Scientist: The target is deoxyribose-phosphate aldolase from a Planctomycetaceae bacterium: MVIALPALLDGDCRAVHDDIGAVVNEARPASVPVKVILETCYLKTTEIIQACQISESAGASFVKTSTGFAPSGASPKAVKTMLEAVDGRIGVKASGGIRTWNDCVSYLRMGCTRIGVGDPLAILSDAPEAD

The starting design is a 93-residue minibinder: QSRRLREAGLPFIVLDVDLKPGERPSPEEKRRVDRLLLLRFILIARERGIDVSESDLAVFHKPAVDARGRRSLVFIIFPREDRDEVLRENGFN

Predicted starting complex, target first:
Amino acid sequence: MVIALPALLDGDCRAVHDDIGAVVNEARPASVPVKVILETCYLKTTEIIQACQISESAGASFVKTSTGFAPSGASPKAVKTMLEAVDGRIGVKASGGIRTWNDCVSYLRMGCTRIGVGDPLAILSDAPEAD
Amino acid sequence: QSRRLREAGLPFIVLDVDLKPGERPSPEEKRRVDRLLLLRFILIARERGIDVSESDLAVFHKPAVDARGRRSLVFIIFPREDRDEVLRENGFN
């Protein structure tokens, strides 16, 4: 699901929480994990922290940076903020604009284990021996 | 082995590959991604002081569709002994 961006930006934390909670409640009987897309390129650091905390408290299993339509997707700052906010209790996915192995390694070293890419062979093959 | 990897922040790696409309990776392309992912996982684990081999690891593939209908191919590399736990944590059980 995508987070309710207008409600989040207005500071209506209850509306955001209840929207996620409704999806979690529908998924619970089938034990289906819920993923919340934050669209972090539209959010300040404080809003990213709030969105992560709301998503976790509502029962989400993952938070994600972007769907890939935004002008920029993942950034080290946004991903670090998300990882610190959830503190390993739920998953974090970095996606959008990740085009080099060096970017992937940076996110992995932060503790992010989930990475979205467009061209996996280009990214994975950019080691010197691959060329 | 798996507990040490998890404590070091490397329980698995998920590579979620965006697909163009109508794009279908060949079995050869998937095997090449698998091999490169295995090598990268082993190198990162070694950097963190953990010695794992290709035989200790597995790669899982699954097509996925996001909320906007965009298709992807998910690759998950993980310690073979943790298959059920890793797949459950990532929503594939």
């Amino acid at each position: 699901m995508v987070i309710a961006l207008p409600a989040l930006l207005d500071g209506d934390c209850r509306a955001v929480h209840d929207d996620i909670g409704a999806v979690v409640n529908e998924a619970r009987p089938a034990s289906v994990p819920v993923k919340v897309i934050l669209e972090t390129c539209y959010l300040k650091t404080t809003e990213i922290i709030q969105a992560c905390q709301i998503s976790e408290s509502a029962g989400a299993s993952f938070v994600k940076t972007s769907t890939g339509f935004a002008p920029s997707g993942a950034s080290p700052k946004a991903v670090k903020t998300m990882l610190e906010a959830v503190d390993g209790r739920i998953g974090v996915k970095a996606s959008g604009g990740i085009r080099t192995w060096n970017d992937c390694v940076s996110y992995l070293r932060m503790g992010c284990t989930r990475i979205g890419v467009g061209d996996p062979l280009a990214i994975l093959s950019d080691a010197p021996e691959a060329d | 082995q798996s507990r040490r990897l998890r404590e070091a922040g490397l329980p698995f790696i998920v590579l979620d590959v965006d697909l163009k409309p109508g794009e279908r990776p060949s079995p050869e392309e998937k095997r090449r991604v698998d091999r490169l992912l295995l090598l990268r996982f082993i190198l990162i684990a070694r950097e963190r002081g953990i010695d794992v081999s290709e035989s200790d690891l597995a790669v899982f593939h699954k097509p996925a569709v996001d909320a906007r209908g965009r298709r992807s191919l998910v690759f998950i590399i993980f310690p073979r002994e943790d298959r059920d736990e890793v797949l459950r944590e990532n929503g594939f059980n």

Where do they meet?

Colleague: The binder's first strand pairs with the target's backbone at Thr113, Ile115 and Val117, while its second helix lies against the target's Trp101, Pro120, Leu121 and Leu124. All structures and outcomes here are computed predictions about the interface, not measurements.

Scientist: The first round changes the binder's Arg4 to Pro. How does it fare?

Colleague: Worse, by prediction. Neither residue keeps a steady hold on the target, so contacts don't explain it. Proline may disturb the first helix, where it sits.

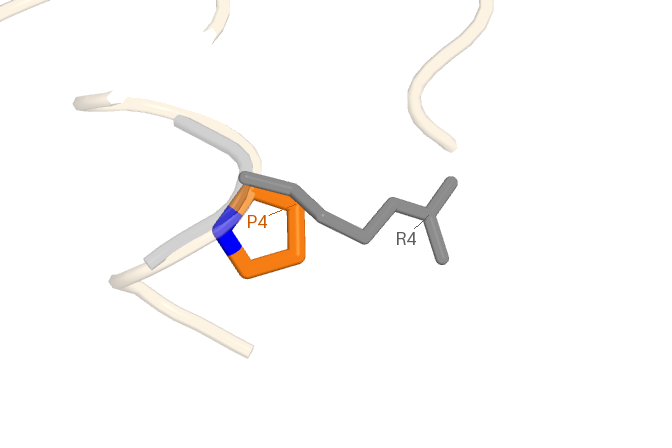
Arg4 to Pro, with no target residue near enough to draw; close-ups show old side chains in gray, new ones in orange and target residues in blue. Each close-up shows one of several predicted models, with close polar atoms joined by dashes; only those that persist from model to model count as bonds in the text.

Scientist: Suppose Leu15 to Tyr were introduced in the first strand. What would happen?

Colleague: Binding would likely weaken sharply. Leucine packs against the target's Val117 and Leu124, whereas the tyrosine variant has no reliable pose. A bulky ring with a polar tip probably fits this greasy spot badly.

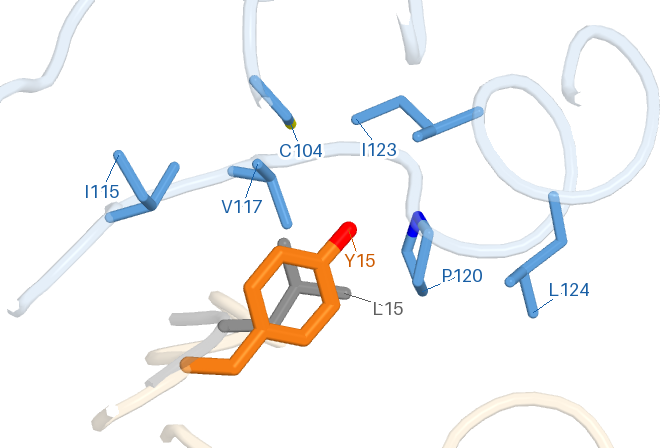
Leu15 to Tyr, with the target's Ile115, Val117, Pro120 and Leu124.

Scientist: Is Pro11 to Asp, in the loop before that strand, an upgrade or a downgrade?

Colleague: A large predicted downgrade. Proline rests on the target's Thr113; with aspartate, the binder cannot be placed confidently. Proline's rigidity may help line up the strand.

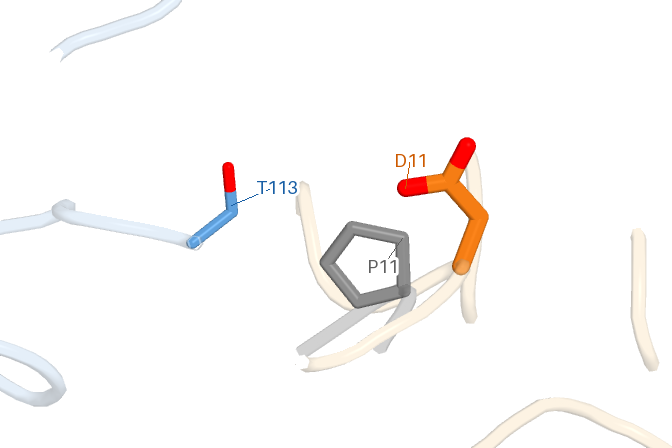
Pro11 to Asp, beside the target's Thr113.

Scientist: How does Asp16 to Ala, in the first strand, compare with the running best?

Colleague: It is predicted to fare worse. Backbone hydrogen bonds to the target's Ile115 and Val117 survive, but the packing and salt bridge with its Lys93 both go. Alanine seems too short to reach the lysine.

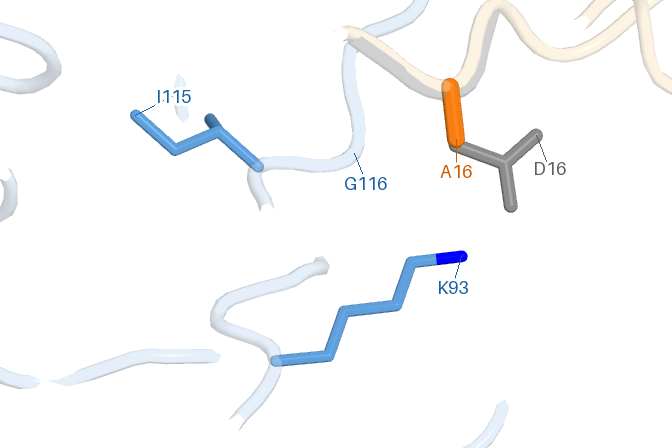
Asp16 to Ala, with the target's Lys93, Ile115 and Gly116.

Scientist: What would Phe12 to Asp do, in the loop?

Colleague: It would probably weaken binding greatly. Phenylalanine lies against the target's Thr113, and no dependable pose emerges with aspartate. A small charged group presumably cannot replace that broad nonpolar surface.

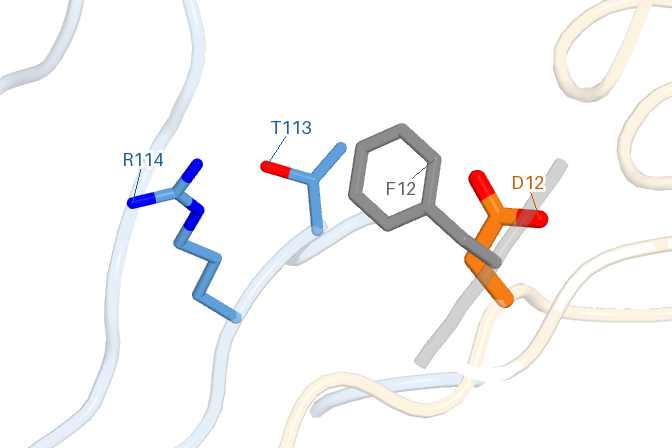
Phe12 to Asp, near the target's Thr113 and Arg114.

Scientist: Is Asp16 to Asn a step up or down?

Colleague: Neither; a sideways move in the predictions. Asparagine loses the salt bridge but keeps the backbone bonds and still packs on the target's Lys93. Taken with alanine, this suggests that reaching the lysine matters more than carrying a charge.

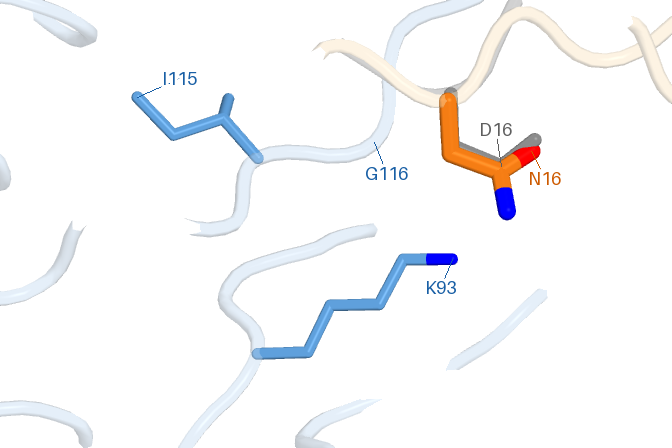
Asp16 to Asn, with the target's Lys93, Ile115 and Gly116.

Scientist: How does Asp18 to Asn fare, further along the strand?

Colleague: About equally, as modelled. Both residues bond to the target's Val117 backbone to backbone, which probably makes the charge dispensable. The starting design remains the running best.

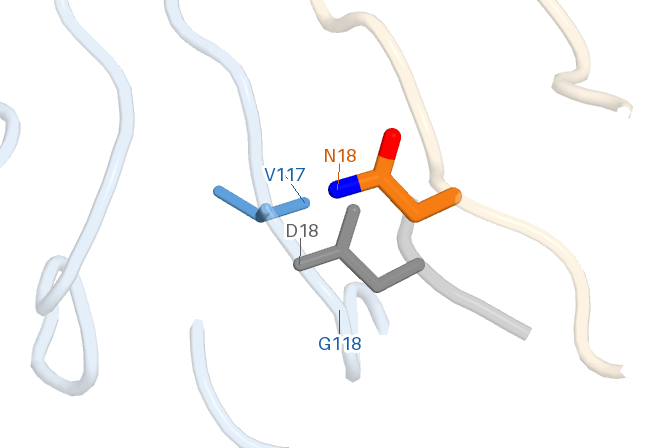
Asp18 to Asn, beside the target's Val117 and Gly118.

Scientist: Suppose we take Phe12 to Leu?

Colleague: Binding would likely be much weaker. Where phenylalanine has a settled contact with the target's Thr113, leucine leaves the whole pose uncertain. Being hydrophobic is apparently not enough here.

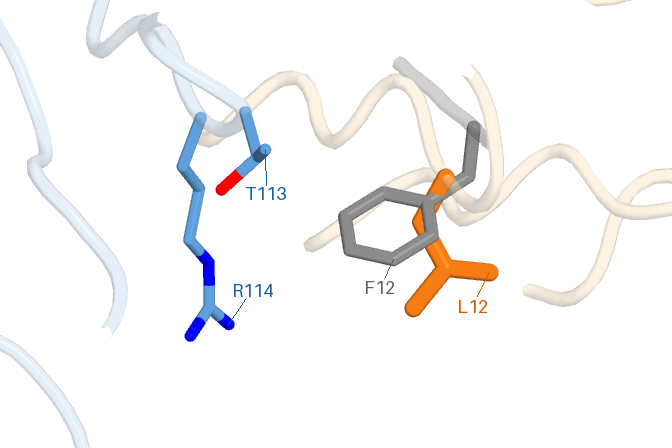
Phe12 to Leu, near the target's Thr113 and Arg114.

Scientist: And Phe12 to Met, upgrade or downgrade?

Colleague: A predicted downgrade, though milder than leucine. Again no trustworthy pose replaces the one resting on the target's Thr113. Methionine's flexible chain may adapt somewhat better, but it lacks a flat ring.

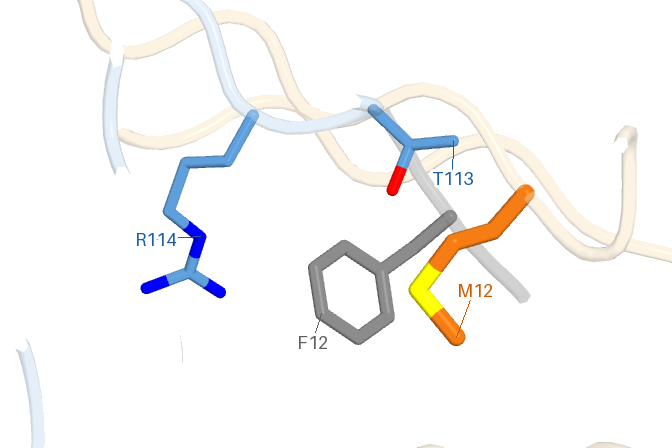
Phe12 to Met, near the target's Thr113 and Arg114.

Scientist: How does Glu47 to Leu, in the second helix, fare?

Colleague: Worse, according to the prediction. Glutamate forms a salt bridge with the target's Arg109, which leucine cannot do, and the binder's placement becomes doubtful. That charge pair may anchor this end of the helix.

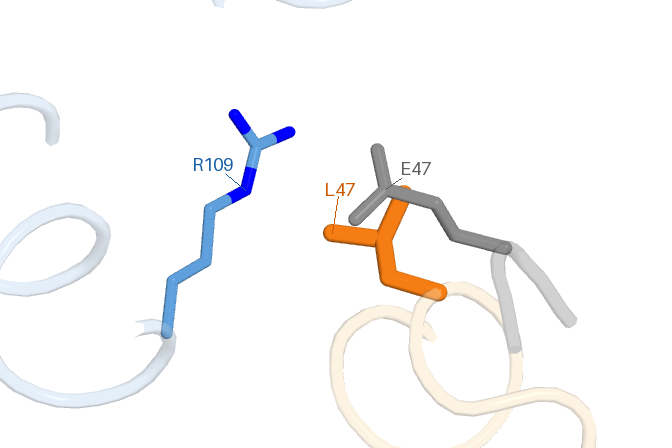
Glu47 to Leu, beside the target's Arg109.

Scientist: What would happen with Phe12 to Tyr?

Colleague: Probably little change in binding. Tyrosine packs on the target's Thr113 as phenylalanine does. It is the only replacement here that holds level, which points to a need for an aromatic ring. The running best keeps Phe12.

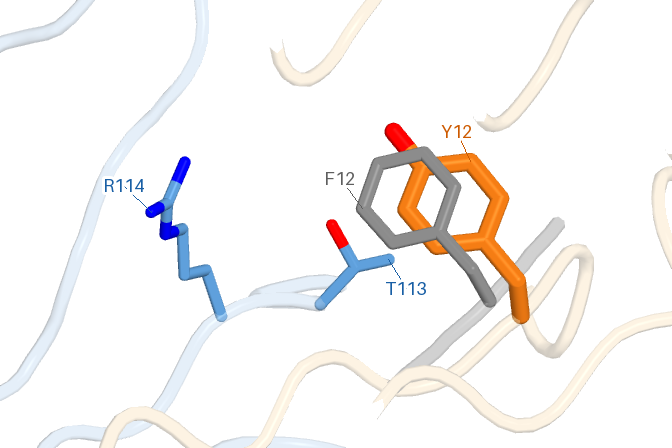
Phe12 to Tyr, near the target's Thr113 and Arg114.

Scientist: Is Arg68 to Ser, in a later loop, an upgrade or a downgrade?

Colleague: A predicted upgrade, and it becomes the running best. Arginine only grazes the target's Phe69, and serine makes no lasting contact. Elsewhere, the binder's Glu89 gains a salt bridge with the target's Arg114. Any benefit seems indirect, perhaps from removing a long charged chain that contributes little.

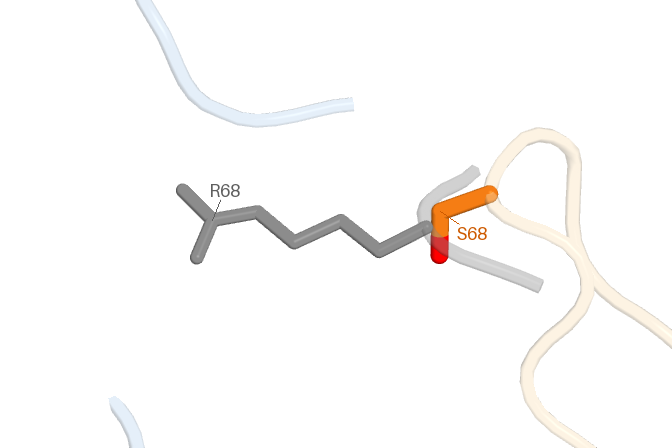
Arg68 to Ser, with the old binder laid onto the new pose and no target residue near enough to draw.

Scientist: How does Leu38 to Arg, in the second helix, fare against that design?

Colleague: It is computed to fare worse, so Leu38 stays. Neither side chain steadily touches the target, yet the binder's Phe12 and Glu89 both lose contact with the target's Arg114. Leucine may support the binder's own fold, though that is an inference.

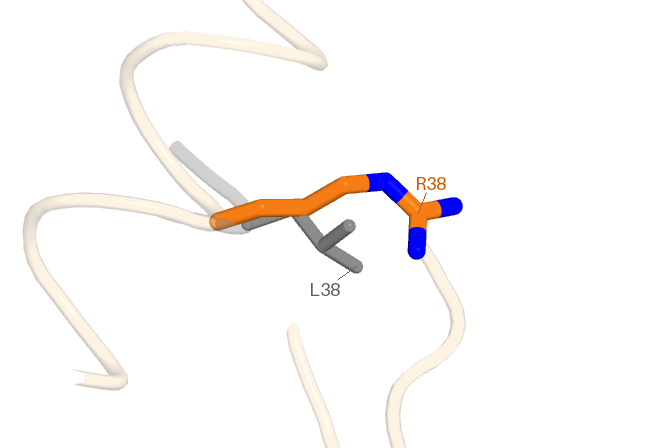
Leu38 to Arg, with no target residue close enough to show.

Scientist: Suppose Arg40 to Leu were introduced in the same helix?

Colleague: Binding would likely improve, and this change is carried forward. Arginine packs on the target's Trp101 and Leu124 and hydrogen-bonds to the backbone of its Leu124 and Asp126. Leucine instead settles against the target's Trp101, Cys104 and Leu108, a nonpolar patch that plausibly suits it better.

The pose shifts too. The binder's Leu15, Glu29 and Leu36 gain contact with the target's Ile115, Leu121 and Trp101, respectively. Meanwhile its Leu15 and Leu37 leave the target's Leu124, and its Val33 leaves the target's Leu121.

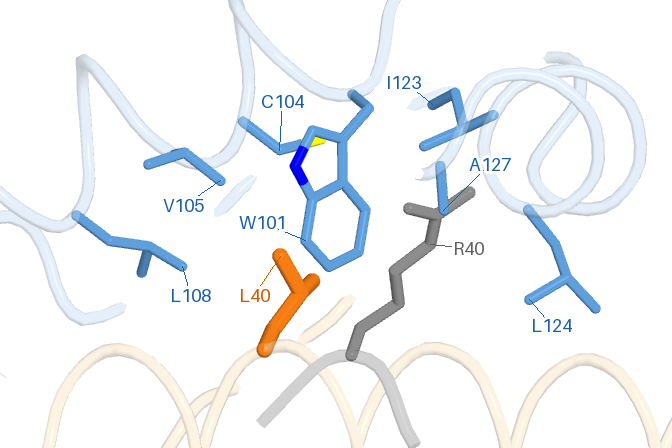
Arg40 to Leu, with the target's Trp101, Cys104, Leu108 and Leu124.

Scientist: Is Ser68 to Trp a step up or down from there?

Colleague: A predicted step up, giving a new running best. Serine by now just brushes the target's Phe69, whereas tryptophan packs against its Val2, Ile37, Thr67 and Phe69. The broad ring appears to cover a mostly hydrophobic surface that neither serine nor arginine exploits.

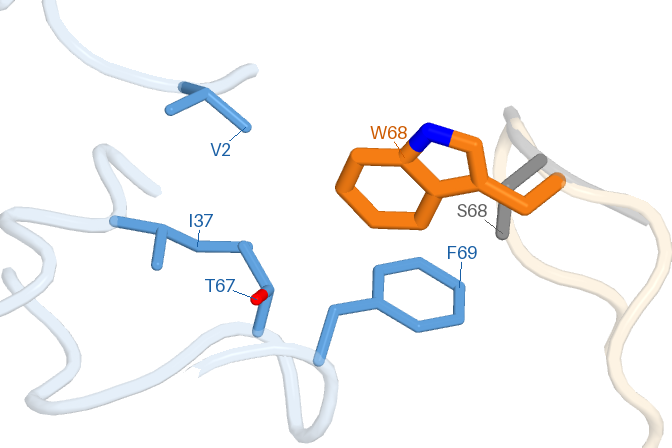
Ser68 to Trp, with the target's Val2, Ile37, Thr67 and Phe69.

Scientist: How does Leu40 to Pro fare?

Colleague: Far worse, by prediction, so leucine stays. Proline keeps contact with the target's Leu108 but loses its Trp101 and Cys104. The binder's Leu43 comes off the target's Val105, its Ile44 picks up the target's Arg109, and its Arg48 moves a hydrogen bond from the target's Leu108 backbone to that of Arg109. Proline lacks the amide hydrogen a helix relies on, so it probably distorts this one while covering less of the patch.

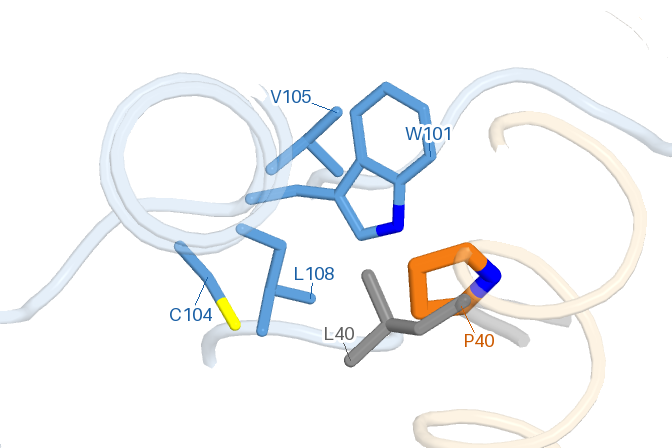
Leu40 to Pro, with the target's Trp101, Cys104, Val105 and Leu108.

Scientist: Which design is best overall?

Colleague: The one carrying Arg40 to Leu and Arg68 to Trp, the latter by way of serine. It is predicted to bind far better than the start, with a confidently modelled interface. Its sequence is: QSRRLREAGLPFIVLDVDLKPGERPSPEEKRRVDRLLLLLFILIARERGIDVSESDLAVFHKPAVDAWGRRSLVFIIFPREDRDEVLRENGFN

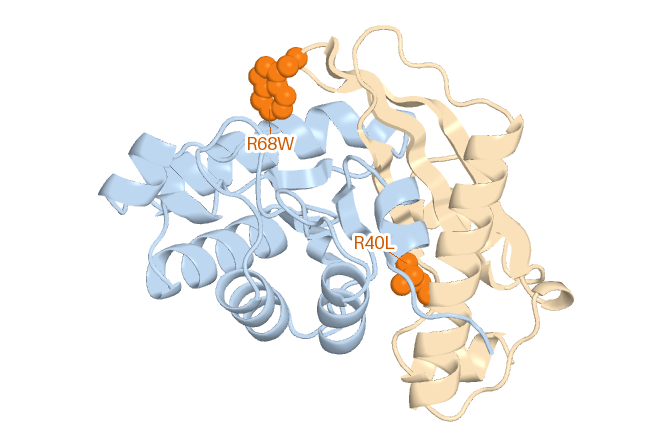
The whole final complex, with the target in pale blue, the binder in pale orange and the side chains that differ from the start as orange spheres.

Scientist: So what does this target want from a binder?

Colleague: The predictions favor a strand whose Val14, Asp16 and Asp18 pair with the target's backbone at Thr113, Ile115 and Val117. Around that pairing, they favor proline at binder position 11, an aromatic ring at 12 and leucine at 15. Position 16 takes aspartate or asparagine against the target's Lys93, and either also serves at 18.

On the second helix, they favor a hydrophobic face, with Leu36, Leu39, Leu40 and Leu43 gathered around the target's Trp101, plus Glu47 opposite the target's Arg109. In the loop, tryptophan at 68 suits the surface around the target's Phe69.

They argue against proline in these helices, tyrosine at 15, aspartate at 11, losing the ring at 12, alanine at 16 and leucine at 47. Even positions away from the target deserve care, since replacing the binder's Arg4 or Leu38 weakens predicted binding.